Student: How does a nanobody hold on to a surface where greasy side chains lie among charged ones? That is the problem at this site on the Rho-binding antiterminator from Fulvivirga.

The target is: MDQDFYSLLKEAVDRQRYIKLQYFTDIREFITTMSVAKALSSERNKGEYLTLASGEEIRLDGIVRIDDTVAPQYKDIMDFTCDC

The starting nanobody, numbered sequentially rather than by an antibody scheme, is: EVQLVESGGGLVQPGGSLRLSCTASGMSSPILLMGWYRQAPGNQRELAATINFLGGTKYADSVKGRFTISRDKNTVYLQMNSLKPEDTAVYYCHLIALAPGYRKLNYWGQGTQVTVSS

Folding the sequences together gives this model.
Amino acid sequence: MDQDFYSLLKEAVDRQRYIKLQYFTDIREFITTMSVAKALSSERNKGEYLTLASGEEIRLDGIVRIDDTVAPQYKDIMDFTCDC
Amino acid sequence: EVQLVESGGGLVQPGGSLRLSCTASGMSSPILLMGWYRQAPGNQRELAATINFLGGTKYADSVKGRFTISRDKNTVYLQMNSLKPEDTAVYYCHLIALAPGYRKLNYWGQGTQVTVSS
């Protein structure tokens, strides 16, 4: 994961910040949710994930956007709606 | 096993229309992009049109206003109107899928010939 984007997630967790999160689930569903960023975890067989206060465990590699910041791996994919 | 099945190519007169379709089968991952690249003899493969998972579109300047891309689940369509001889090319379906570990996977169709000739 990009270091700047990871630092943003870590700061949100460290401050227990209420965030708007957009992500893909493991069943290919794209979800927008709002919750408190509770914890970052890393497990050998599960990978890296974010835990929300609402109880969801979200893989970091599936996170598309936190608040107004798009994850770097999705930026080139999401620039299509503007002829800027 | 991911497979892309293209259809809709052929021979058409200038000013005519064709509709290309491409269906992705065997997908277990989110599709981030679907679209069409084209390659004329002696040229590099170039983007014609693409659509992302949010419905956003991008077109080559040479096809804007004449081509329309759309997507329904795992199928992408390219409506090609006001066709010109310079649109003659092999059109390749292209798909980008999400993969674990911050990765993207690219898939390509076999190509379908579009020929615009009087």

Tutor: It has to bury nonpolar surface without stranding charges away from water. Every structure and outcome here is a model prediction, and experiments might disagree. Each swap changes the nanobody, and each mutant is compared with the incumbent, the best design so far.

Student: Does T50I, in CDR2, make it bind better?

Tutor: No, predicted binding stays about the same. Threonine rests against target F80, while isoleucine finds no steady partner, so that contact seems dispensable. The starting design stays.

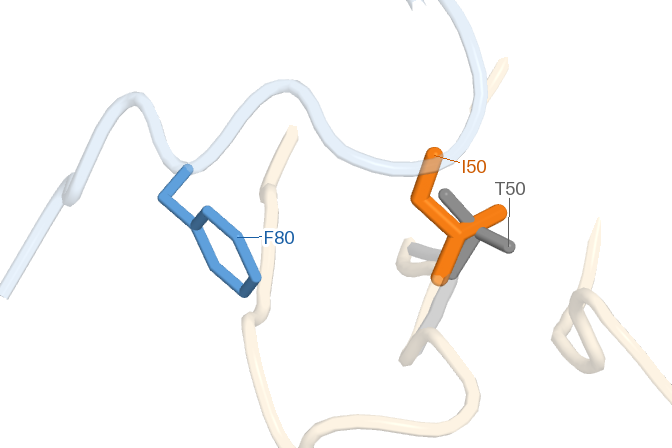
T50I near target F80, with the old side chain gray, the new one orange and the target blue. Dashes in these pictures mark polar contacts in a single prediction; only those that persist from model to model count as bonds in the text.

Student: What does Y102D, in CDR3, do to the strength of the complex?

Tutor: It weakens it, in the model. Tyrosine lies against target M1, L60 and D61 and hydrogen-bonds to E48. Aspartate meets only Q73, and binder G101 loses its backbone bond to D61. A small acid probably cannot replace the ring's broad surface.

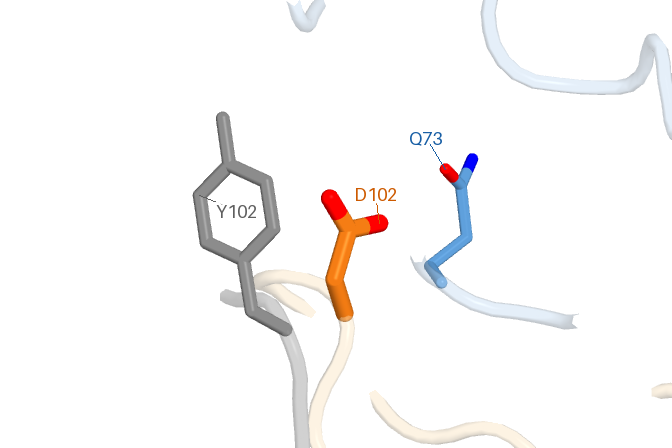
Y102D with target Q73, the old binder overlaid on the new pose.

Student: Would L32F, in CDR1, tighten or loosen the grip?

Tutor: Loosen it greatly, by prediction. Leucine nestles among target F24, Y74 and I77, but with phenylalanine no reliable binding arrangement emerges. The ring is presumably too bulky or rigid for that space.

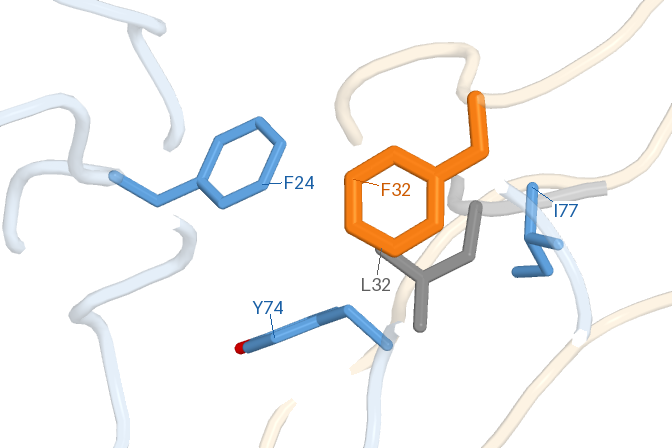
L32F with target F24, Y74 and I77.

Student: Judge Y102K: does binding drop?

Tutor: Yes, a drop is predicted. Lysine gives up tyrosine's contacts and only grazes target M1, D2 and Q73, forming no salt bridge with the nearby acids. Binder N52 and G101 lose hydrogen bonds too. Since both charges fare worse, the missing ring looks like the common cause.

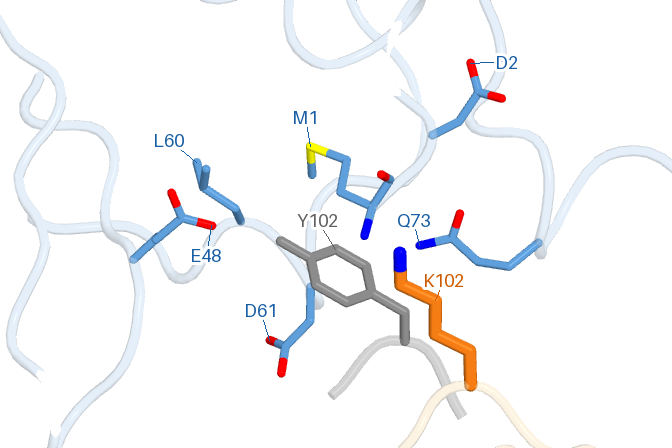
Y102K with target M1, D2, E48, L60, D61 and Q73.

Student: Does binding survive G56T in CDR2 with L98E in CDR3?

Tutor: Yes, it is predicted to remain about intact. Threonine settles on target F80, which glycine only brushes. Glutamate gives up leucine's contact with target F24 but hydrogen-bonds to Y74, while binder Y102 loses its bond to E48. Gains and losses may cancel, and neither swap is kept.

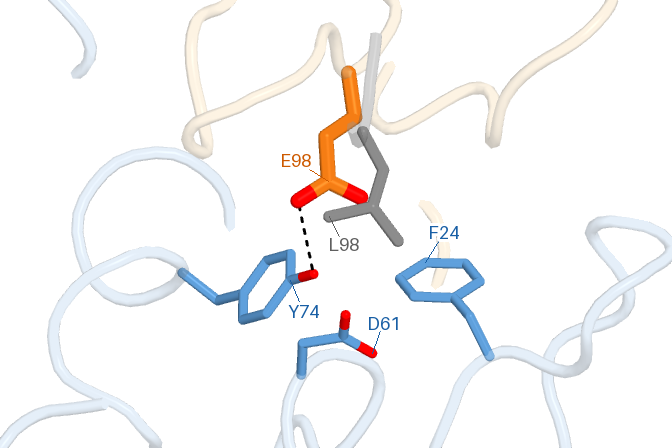
L98E with target F24, D61 and Y74.

Student: Is L98I with Y102W stronger or weaker than the incumbent?

Tutor: Weaker, as modelled. Isoleucine loses target F24 and scarcely reaches Y74. Tryptophan keeps M1, L60 and D61 and adds A71, Q73 and Y74, but lacks the bond to E48. Wider contact doesn't guarantee a gain, though neither swap can be blamed alone.

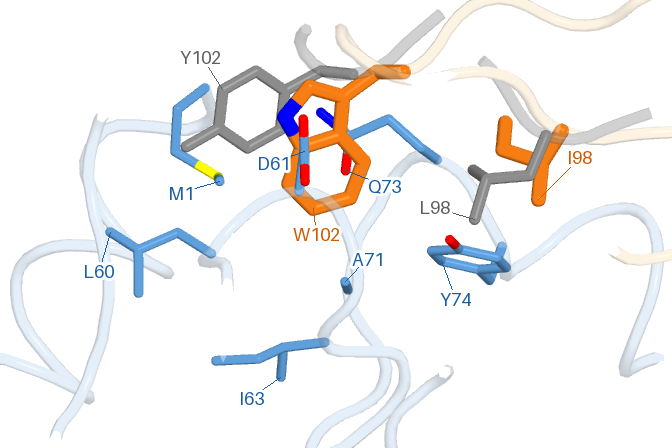
Y102W and L98I with target residues including L60, D61, Q73 and Y74.

Student: Does F53Y, in CDR2, improve binding?

Tutor: No, predicted binding is far worse. Phenylalanine sits among target F24, F30, I77 and M78, and the tyrosine mutant cannot be placed with confidence. A likely reason is that the added hydroxyl enters greasy surroundings with no room or bonding partner.

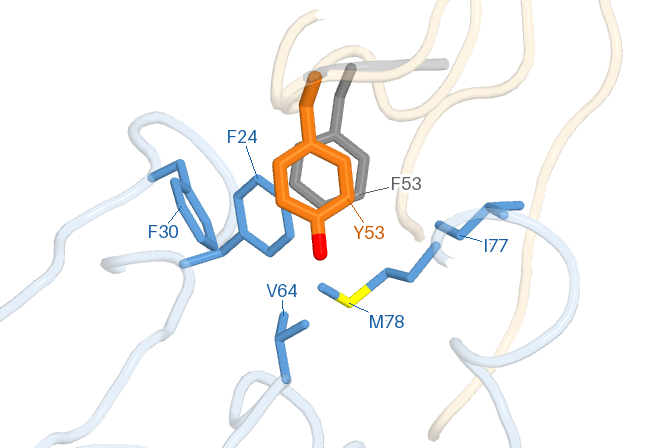
F53Y with target F24, F30, V64, I77 and M78.

Student: What does L33W, in CDR1, do to the complex?

Tutor: It is predicted to weaken it severely. Leucine leans on target I77 and F80, whereas tryptophan leaves no trustworthy pose to inspect. As at neighbouring position 32, a large ring probably overfills a space that suits leucine.

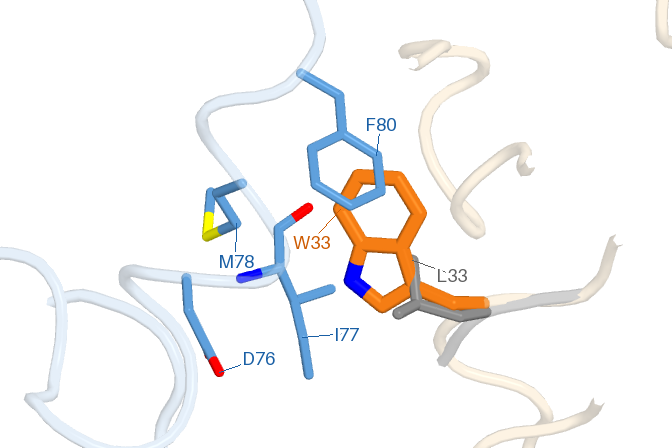
L33W overlaid on the earlier design's pose, with target D76, I77, M78 and F80.

Student: Would S29L in CDR1 with P100N in CDR3 tighten or loosen the grip?

Tutor: The model says loosen it. Position 29 only skims target R28 either way, and position 100 stays marginal near D61. Elsewhere, binder N52 and G101 lose their hydrogen bonds to target I77 and D61. Removing proline may relax the loop, but the two effects can't be separated.

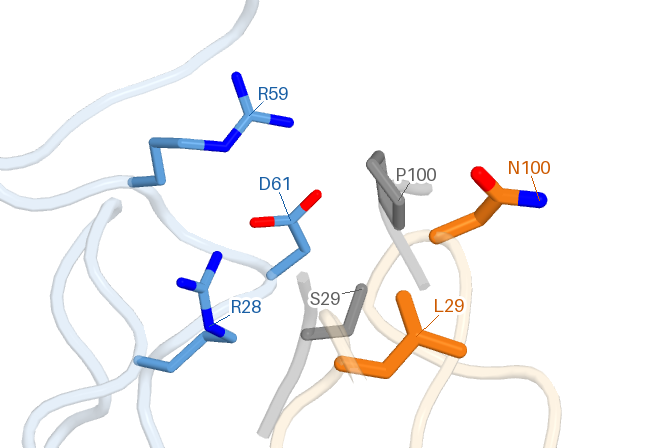
P100N and S29L with target R28, R59 and D61.

Student: Judge T57R in CDR2 with G101S in CDR3: does binding drop?

Tutor: No, predicted binding climbs, and this becomes the incumbent. Arginine, like threonine, only brushes target F80 and T81, now also nearing D83. Serine trades glycine's backbone bond to D61 for glancing contact with R59 and D61. Target R28 loses its bond to binder M27 but gains bonds to S29 and the L98 backbone. That rearrangement may explain the gain, though neither swap can claim it alone.

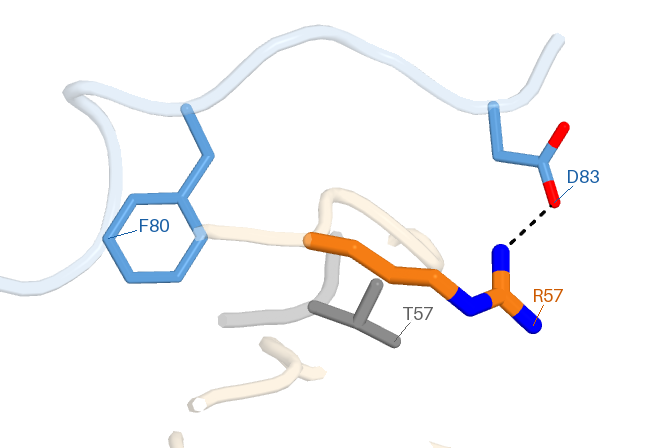
T57R with target F80 and D83.

Student: Does binding survive L98S?

Tutor: Yes, essentially intact in the prediction. Leucine touches target F24 and R28, while serine hardly reaches Y74. Binder M27 regains its bond to target R28, and P30 and L32 pick up contacts, which may compensate. The incumbent stays.

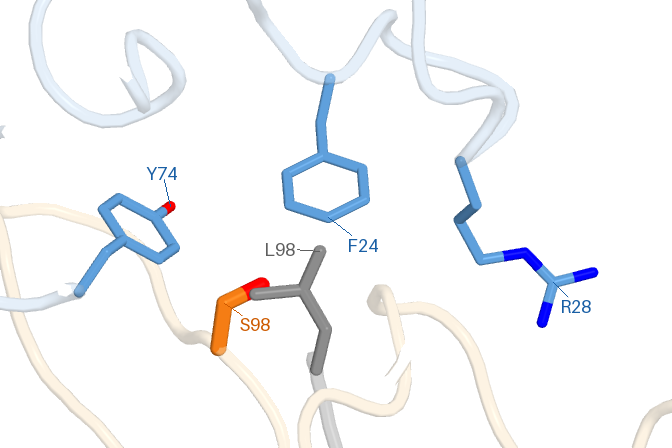
L98S with target F24, R28 and Y74.

Student: Is Y102F stronger or weaker than the incumbent?

Tutor: Stronger, as computed, so it is kept. In the incumbent, tyrosine has shifted and hydrogen-bonds to the target backbone at F24, T25 and D26. Phenylalanine gives up those bonds, keeps the packing on F24, R59, D61 and G62, and adds R28. The ring seems to be what counts, and the hydroxyl's bonds may not repay the cost of leaving water.

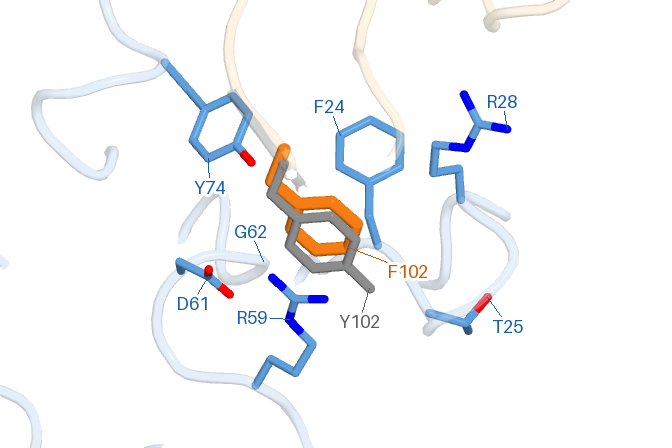
Y102F with target residues including F24, R28, R59, D61 and G62.

Student: Does K104L, in CDR3, make it bind better?

Tutor: Yes, predicted binding goes up, giving a new incumbent. Lysine forms a salt bridge with target D76, bonds to the Q73 backbone and touches I77. Leucine keeps only I77, while binder K58 gains contact with target D79. Exposed salt bridges often contribute little, so a nonpolar neighbour for I77 may be worth more.

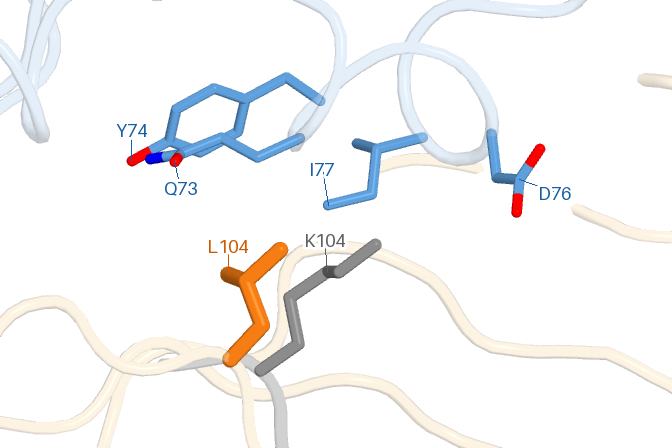
K104L with target Q73, Y74, D76 and I77.

Student: What does P30L in CDR1 with K58N in CDR2 do to the complex?

Tutor: It weakens it, by prediction. Position 30 moves from target R28 to F24, and R28 also loses binder S29 and F102. Asparagine touches target F80 and bonds to the D79 backbone, replacing lysine's salt bridge with D79. Either set of losses could be responsible.

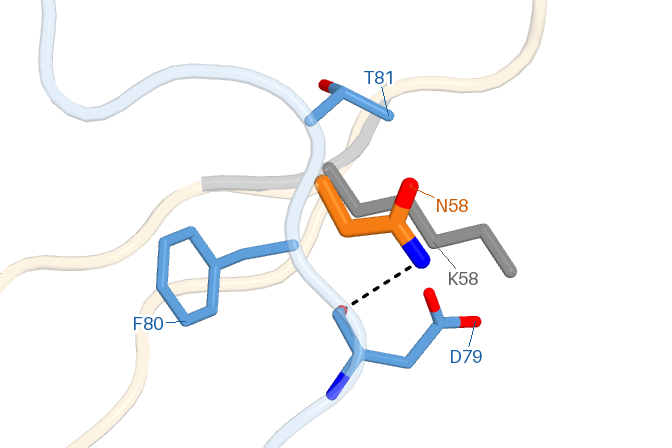
K58N with target D79, F80 and T81.

Student: Would L98Y tighten or loosen the grip?

Tutor: It is expected to loosen it. Tyrosine keeps leucine's packing on target F24 and R28 and adds a hydrogen bond to Y74. However, binder S29 and S101 lose their bonds to target R28 and R59. Since serine is tolerated here, the ring's bulk may be displacing its neighbours.

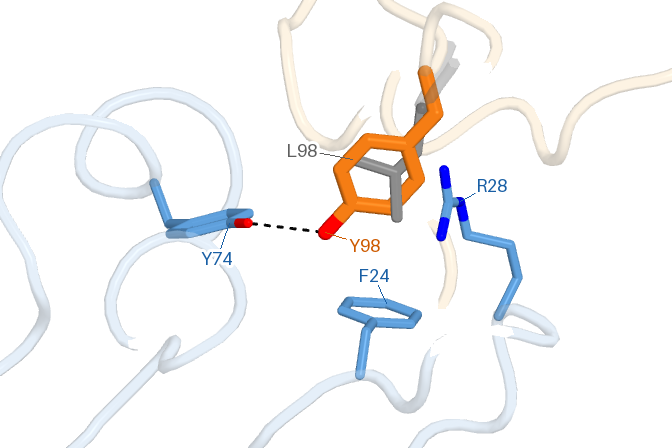
L98Y with target F24, R28 and Y74.

Student: Judge S28R, in CDR1: does binding drop?

Tutor: No, it holds steady in the model. Serine and arginine alike make only glancing contact with the target's own R28, so this position probably faces mostly water. The swap isn't kept.

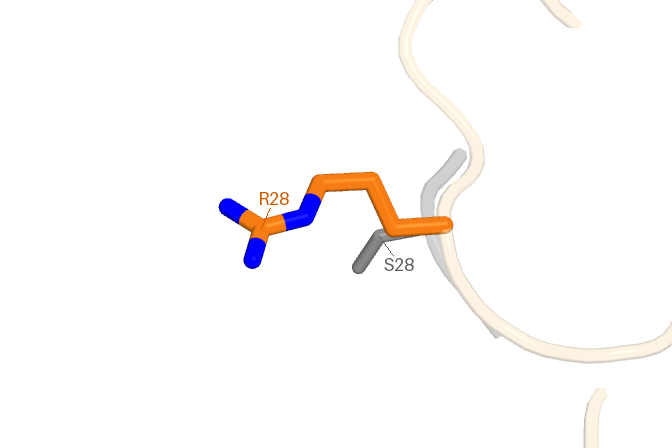
S28R, with no target residue close enough to be drawn.

Student: Which design is best overall?

Tutor: The one carrying T57R, G101S, Y102F and K104L. It has a confidently modelled interface and is predicted to bind far better than the start.

Its sequence is: EVQLVESGGGLVQPGGSLRLSCTASGMSSPILLMGWYRQAPGNQRELAATINFLGGRKYADSVKGRFTISRDKNTVYLQMNSLKPEDTAVYYCHLIALAPSFRLLNYWGQGTQVTVSS

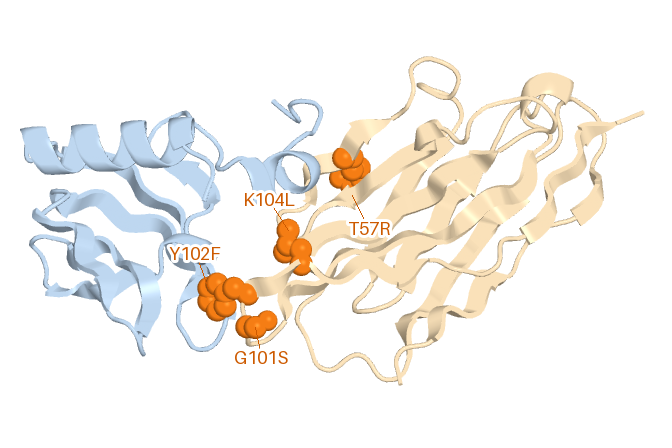
The final complex, with the target pale blue, the binder pale orange and the changed side chains as orange spheres.

Student: So what does this target want from a binder?

Tutor: The predictions favor closely fitted nonpolar side chains over target F24, F30, I77 and M78. On the binder, that means leucines at 32 and 33 and phenylalanine at 53, with L54 alongside. They also favor a plain aromatic ring at 102, against target F24, R28 and R59, and leucine over lysine at 104, beside target I77.

Around that core, the favored design has polar links: binder S29 and the L98 backbone to target R28, N52 to I77, S101 to R59, and K58 to D79. R57 bonds to target T81 through its backbone, and its benefit is seen only together with S101. Binder positions 28 and 50 look tolerant, and 98 accepts serine.

The predictions argue most strongly against big rings at 32 or 33 and a hydroxyl on the ring at 53. They also disfavor either charge at 102 and tyrosine at 98.